Student: The target is a DUF2023 domain-containing protein from Hyphomicrobiales.

Target sequence: MDVPEDVSLAQEAGWPPSPAVAVAEGCAAPVMRLFQHHVYEYGRGVRALFLMTLCRAELPLVLARLGRHGIDHFVQEVSPVKVNLFFGRPAFVAVARAVVTRPLNTLTAEEDFMLGTLLGYDKEQQCRRYLGRSGRGQPEEVALAAE

Starting minibinder: GKRRYIVVDIVVALLDEEENLYLVGLLVELVDEEEGEVYEEVLGATIGEVRDFDDEALEEFVESTVEWLRKRFDLDIIVNIYTDEGVRELVYPP

This is the structural model for those sequences.
Amino acid sequence: MDVPEDVSLAQEAGWPPSPAVAVAEGCAAPVMRLFQHHVYEYGRGVRALFLMTLCRAELPLVLARLGRHGIDHFVQEVSPVKVNLFFGRPAFVAVARAVVTRPLNTLTAEEDFMLGTLLGYDKEQQCRRYLGRSGRGQPEEVALAAE
Amino acid sequence: GKRRYIVVDIVVALLDEEENLYLVGLLVELVDEEEGEVYEEVLGATIGEVRDFDDEALEEFVESTVEWLRKRFDLDIIVNIYTDEGVRELVYPP
Repeated sequence: MDVPEDVSLAQEAGWPPSPAVAVAEGCAAPVMRLFQHHVYEYGRGVRALFLMTLCRAELPLVLARLGRHGIDHFVQEVSPVKVNLFFGRPAFVAVARAVVTRPLNTLTAEEDFMLGTLLGYDKEQQCRRYLGRSGRGQPEEVALAAE
Repeated sequence: GKRRYIVVDIVVALLDEEENLYLVGLLVELVDEEEGEVYEEVLGATIGEVRDFDDEALEEFVESTVEWLRKRFDLDIIVNIYTDEGVRELVYPP
């Protein structure tokens, strides 16, 4: 696969074209580049479930792209200004949707472990995190997993 | 085959009906298709909160975006416009 040269528009004169009567503007390119990298990993089969925490204003651009690629997803509201976006393969998204029923920081140790594993996080770290959160580990293991 | 083209996503969402405040998002990507593989590169993305963003303003925004891109790329430009009414696709040859 030929990788194109970087053709970023960030420093081009006249970019971006301005819509009329702008109240506030923000650069979305970094978040969209991260999202595109995740979509690339999805297409290559490297990972099957992704989680991004986004500002609400960034969500419409990401959703438009997911729709075009036919990628399953769901959104969890975190606050009026922040959302969690989960996307990936249908079975992974279906399990994530069933598990994510409350704010992520209130999930059980079991739910948290399921998500971390599905998201492809480091398995040893996820095991240590589970032992710490569940209280089922040795005192030494619980202390190591505390974050 | 081998095919390169520009994809522009424009998202328009009403944020506050009382203030006629809209979120207007613009995403531009270069797409490179070769032998069934697709490579996409973000060329730029911006988000703006815009007052009184009507159909005329949207048309002008699309037109100026396409004009700007045509000066720089000799490629098909596909514009997807997302609103609360759905998605509308426009195709601009080089």

All structures and outcomes here are computed rather than measured, so experiments might tell a different story.

The first round is D9Y/A45L. What happens?

Tutor: Binder D9 forms salt bridges with target R65 and R68, while A45 packs against target A28, A29 and M32 and makes backbone hydrogen bonds with both alanines. The modelled interaction gets much weaker, and no reliable pose emerges. Lost charge pairing or crowding by leucine could each be responsible.

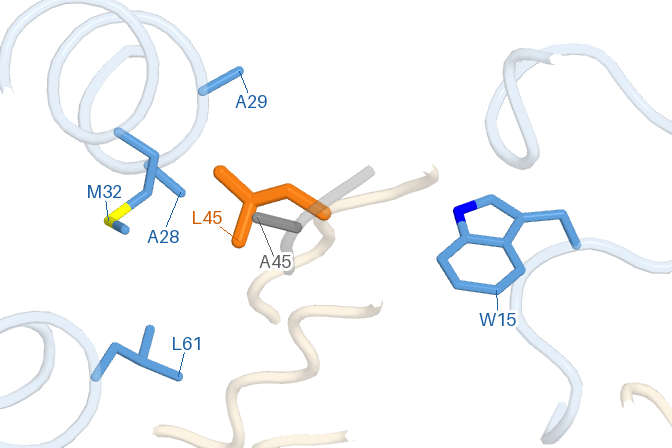
A45L near target A28, A29 and M32, with the old side chain gray, the new one orange and target residues blue. The close-ups each come from a single predicted structure, whose polar contacts are dashed; the text goes by what most predictions agree on, which may be fewer bonds.

Student: What about E29K/E34I?

Tutor: Binder E29 lies against target R65 in a salt bridge, and E34 has no stable contact. The pair is strongly disfavored by the calculation, leaving the pose uncertain. Lysine may repel the arginine, though neither edit appears alone.

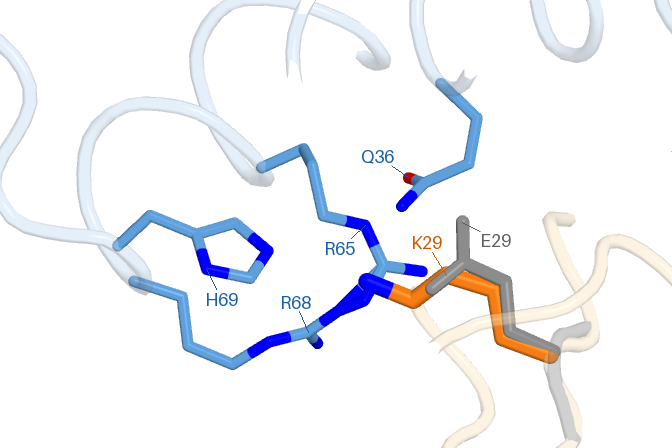
E29K overlaid on the earlier pose, near target R65 and R68.

Student: And V42F?

Tutor: Binder V42 nestles against the target helix at M32, R33 and Q36. Phenylalanine underperforms badly in silico, with no dependable placement. Its ring probably needs more room than this spot offers.

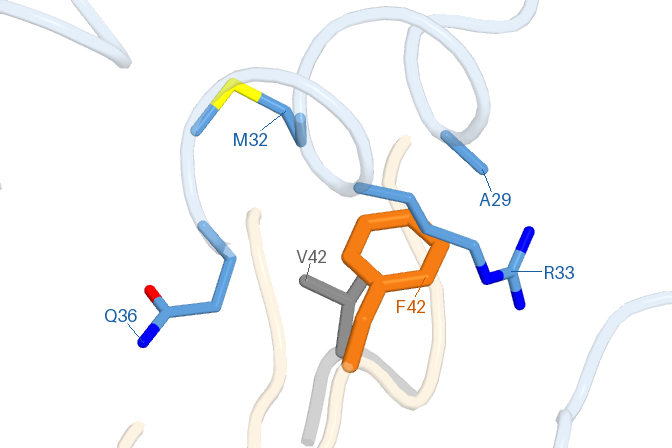
V42F overlaid on the earlier pose, near target M32, R33 and Q36.

Student: How does D32E fare?

Tutor: Binder D32 makes no lasting contact with the target. The variant scores below the current lead, still the starting design. Glutamate finds no partner either, while binder L21 loses target V23 and binder V42 loses target Q36. The contacts don't reveal why.

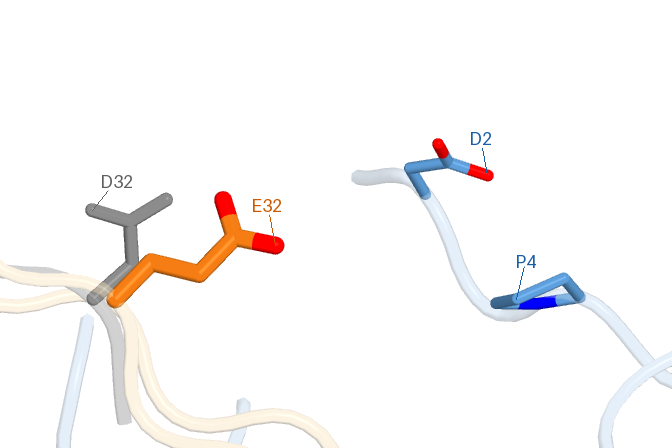
D32E near target D2 and P4.

Student: Next is R72G.

Tutor: R72, in a binder helix, forms a salt bridge with target E12. The edit is predicted to be deleterious. The bridge disappears, the pose moves, and contacts with target V7, V23 and A29 are lost. Glycine may also loosen the helix.

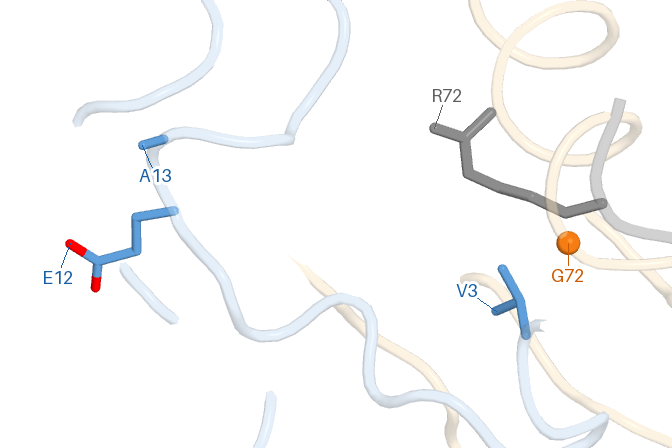
R72G near target E12 and A13.

Student: What does L43Q do?

Tutor: Binder L43 packs against target V7 and L9 and shares a backbone hydrogen bond with the latter. Glutamine scores far below the current lead and yields no trustworthy pose. A polar amide is likely a poor match for those greasy neighbors.

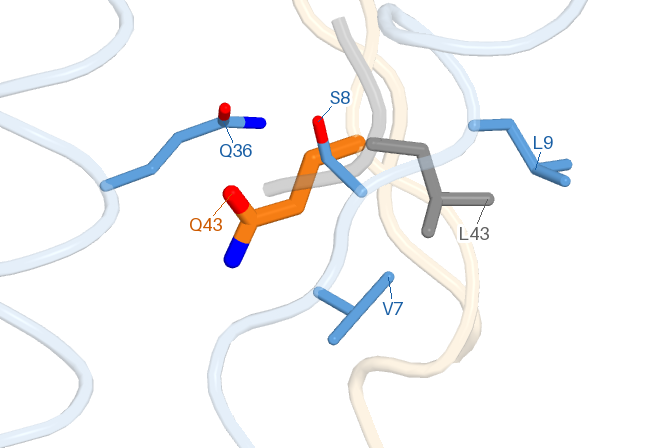
L43Q near target V7 and L9.

Student: And T46N/N80Y?

Tutor: Binder T46 rests on target P16 and hydrogen-bonds to the backbone of target G26, while binder N80 only grazes target R68. The modelled interaction gets much stronger, making this the current lead. In a shifted pose, N46 packs against target W15, Y80 lies against target R68, and binder Y82 gains a hydrogen bond to that arginine, although some packing elsewhere is lost. Aromatic rings suit arginine's flat, charged end, which may help, but the credit belongs to the pair.

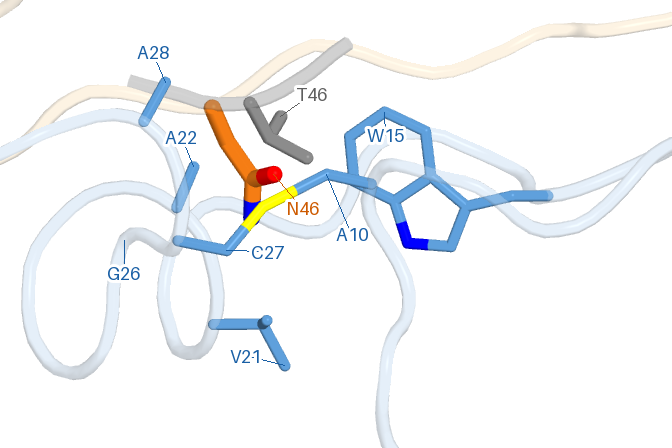
T46N near target W15, A22 and G26.

Student: Building on that, what about Y82D?

Tutor: Binder Y82 packs against target A64 besides hydrogen-bonding to R68. The calculation strongly disfavors aspartate. It still touches A64, but the pose moves and the hydrogen bond goes; a restored salt bridge between binder R72 and target E12 doesn't compensate. Aspartate may be too short to stand in for tyrosine.

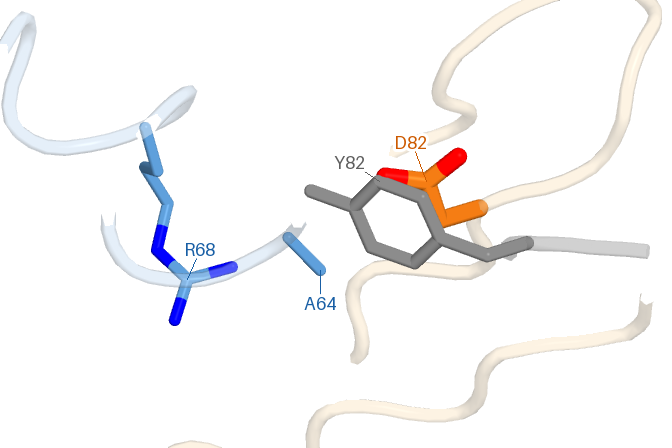
Y82D near target A64 and R68.

Student: How about L27F/Y82R?

Tutor: Binder L27 sits against target M32 and R65, and Y82 contacts target A64 and R68. This variant falls far below the current lead in silico, without a settled pose. Phenylalanine might crowd the interface, or the new arginine might repel target R68.

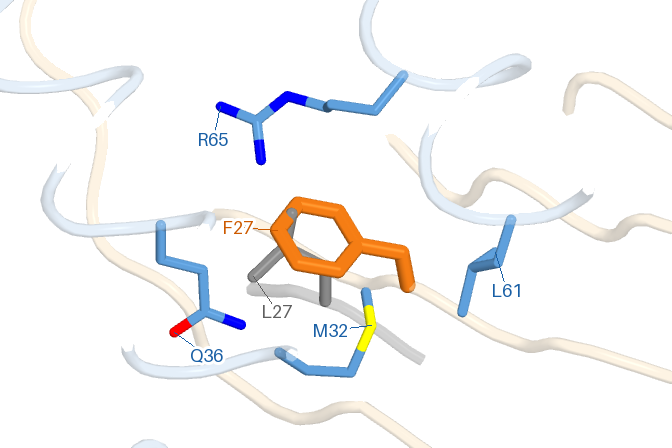
L27F near target M32 and R65.

Student: And Y82W?

Tutor: It replaces the same tyrosine, with its packing on target A64 and hydrogen bond to R68. The predicted interaction is much weaker. Tryptophan packs against both residues but lacks the hydrogen bond. Every replacement here removes the hydroxyl, suggesting that tyrosine's shape and polar tip matter together.

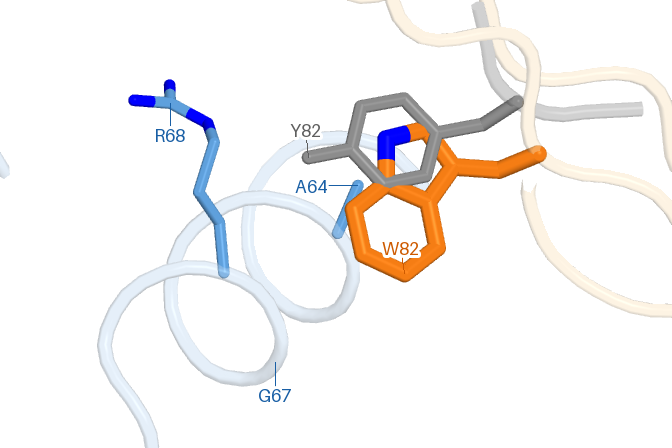
Y82W near target A64, G67 and R68.

Student: What comes of D9E/E40F?

Tutor: In the current lead, binder D9 pairs with target R68. Binder E40 forms a salt bridge with target R65, and meets Q36 through packing and a backbone hydrogen bond. The edits are predicted to be highly deleterious, and no clear pose results. Removing E40's charge is a plausible cause, but lengthening D9 could also matter.

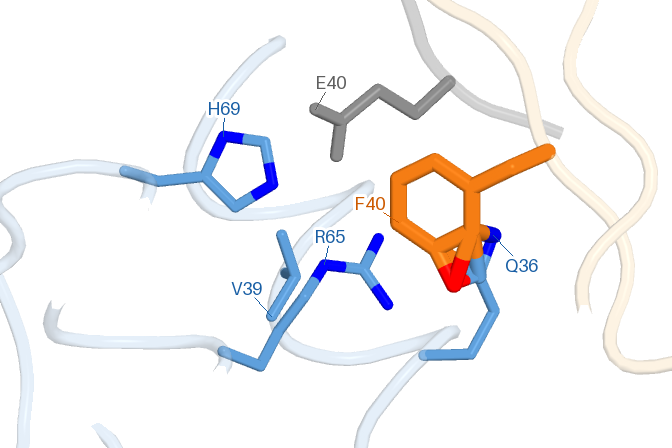
E40F near target Q36, R65 and H69.

Student: Next, V50W.

Tutor: Binder V50 has no persistent contact in the current lead. Tryptophan underperforms in silico. It reaches target A20, V21 and A22, but the pose shifts, so accommodating the ring may cost more than the added packing returns.

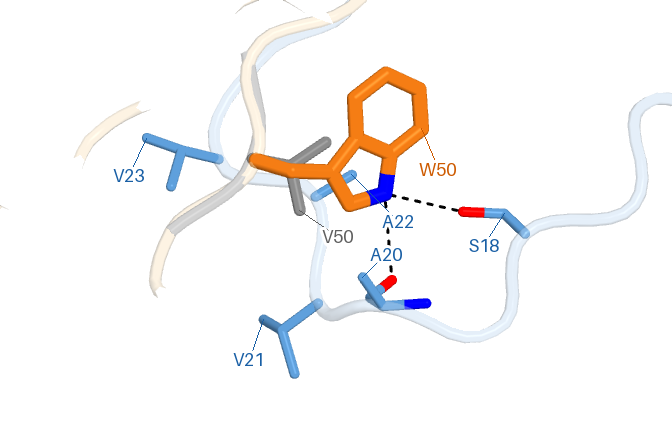
V50W near target A20, V21 and A22, with the old binder overlaid on the new pose.

Student: What about W68V?

Tutor: Binder W68 packed against target W15 and nearby residues at the start, but has no consistent contact now. Valine scores far below the current lead. It makes no stable contact either, and the pose moves. The contacts leave this unexplained; perhaps tryptophan supports the binder's fold, or valine suits the helix poorly.

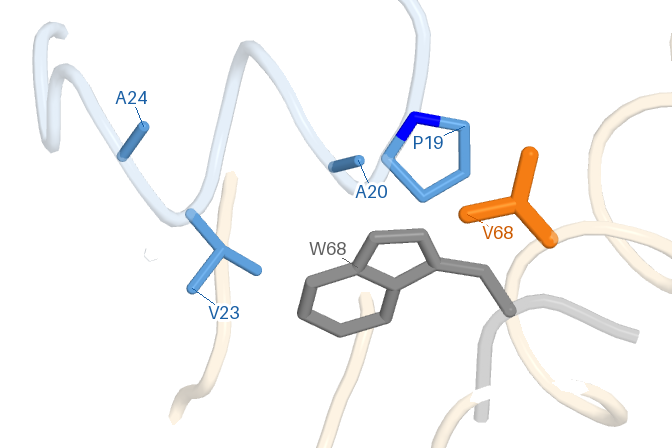
W68V near target P19, A20 and V23.

Student: And E49V?

Tutor: Binder E49 likewise has no regular partner in this pose. The edit is predicted to be neutral and isn't kept. Valine also stays clear of the target, though binder A45 regains its backbone hydrogen bond with target A29. This side chain seems to matter little.

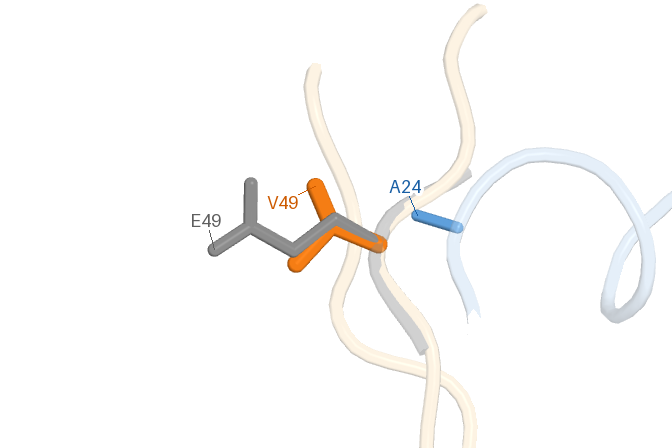
E49V near target A24, with the old binder overlaid on the new pose.

Student: How does G44N do?

Tutor: Binder G44 sits in the third strand without a stable target contact. The modelled interaction weakens sharply. Asparagine just brushes target V23 and A24 in a displaced pose. Glycine may permit a close approach or backbone shape that a side chain disrupts.

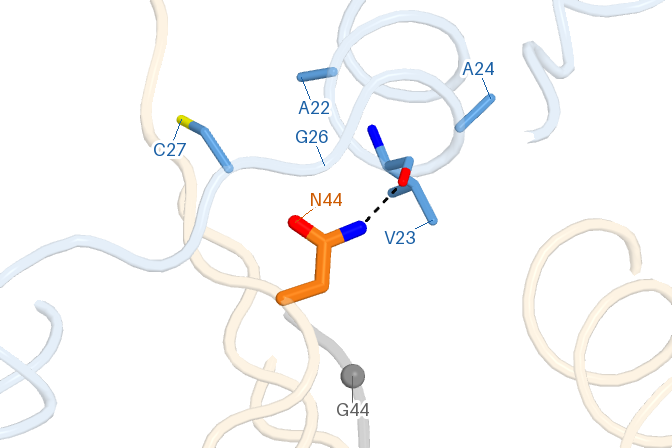
G44N near target V23 and A24.

Student: What happens with I47E?

Tutor: Binder I47 packs among target A28, A57, E58 and L61. Glutamate is heavily disfavored by the calculation, and the binder has no convincing placement. The edit probably puts a charge into a largely nonpolar patch, beside the like-charged E58.

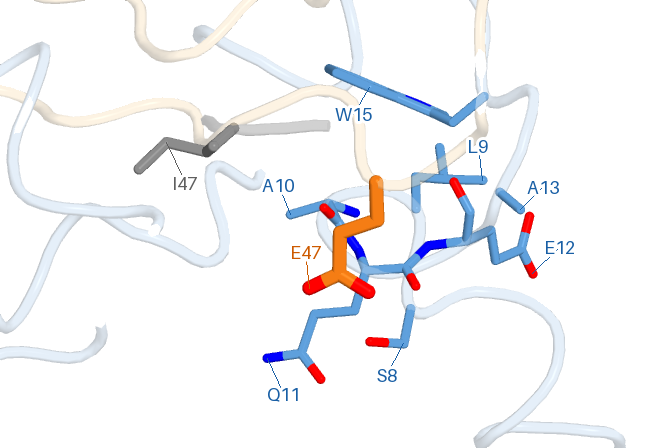
I47E overlaid on the earlier pose, with target L9, E12 and W15.

Student: And G48Y?

Tutor: Binder G48, on the same strand, has no enduring target contact. Tyrosine outperforms it in silico, and this design becomes the current lead. The ring packs against target S18, P19, A22 and E25. As the pose adjusts, binder V42 and A45 gain backbone hydrogen bonds to target R33 and A29, and binder T65 meets target P16, while packing on target L61 and R65 thins. The ring likely fills vacant space along the proline-rich loop.

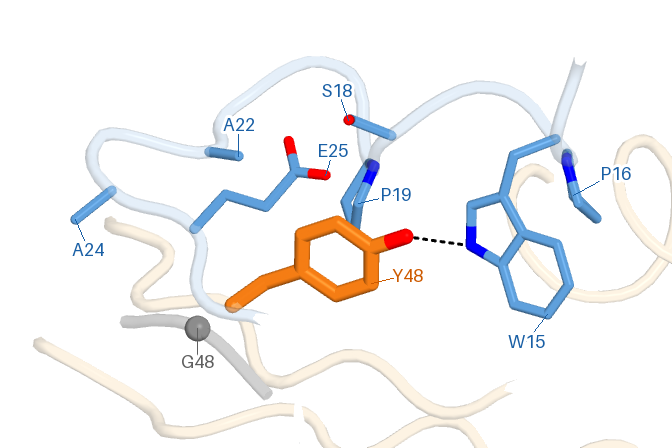
G48Y near target S18, P19, A22 and E25, with the old binder overlaid on the new pose.

Student: What about D52F/R72Y?

Tutor: Binder D52 skims target V21, and R72 has no fixed partner now. The pair scores far below the current lead. F52 hardly reaches target P16, and Y72 finds no stable contact. The pose moves, gaining some contacts but losing those backbone bonds to target R33 and A29. Both aromatics may be left poorly packed, though their effects can't be separated.

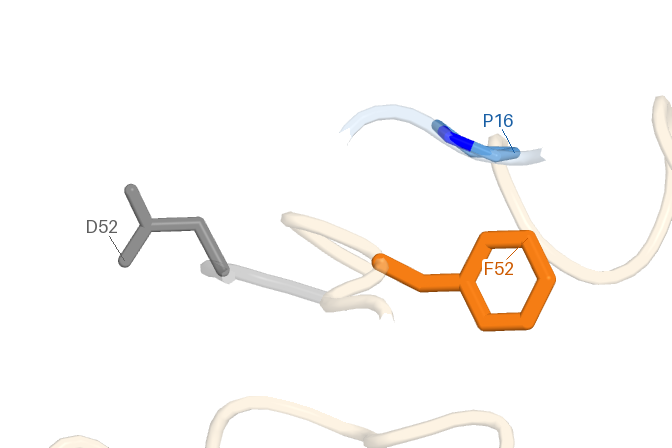
D52F near target P16, with the old binder overlaid on the new pose.

Student: Which design comes out best overall?

Tutor: The one carrying T46N/G48Y/N80Y. It scores far above the start, with a confidently predicted interface.

Final sequence: GKRRYIVVDIVVALLDEEENLYLVGLLVELVDEEEGEVYEEVLGANIYEVRDFDDEALEEFVESTVEWLRKRFDLDIIVYIYTDEGVRELVYPP

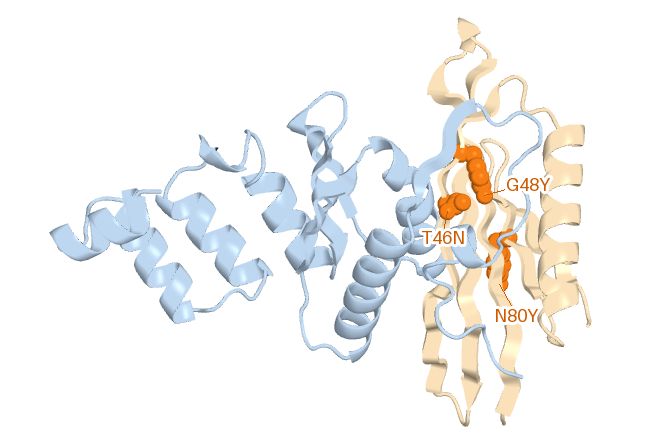
The final complex, with the target pale blue, the binder pale orange and side chains that differ from the start as orange spheres.

Student: So what does this target want from a binder?

Tutor: The predictions favor a binder strand that runs along the target, with backbone hydrogen bonds from binder A45, I47 and E49 to target A28, A29, G26, V23 and A24. On that strand they favor compact V42, nonpolar L43 and I47, glycine at 44, and tyrosine at 48 against the loop around target P19. Binder N46 and W68 meet target W15.

Facing target R65 and R68, the preferred design keeps acidic D9, E29 and E40, with Y80 for packing and Y82 for hydrogen bonding. The evidence for those acids, small A45, N46 and Y80 comes only from paired edits.

The calculations argue against bulky rings at binder 42 or 50, glutamine at 43, charge at 47, and replacing W68 or Y82. Extra contact alone is not enough: a larger side chain seems favored only where the target has room for it.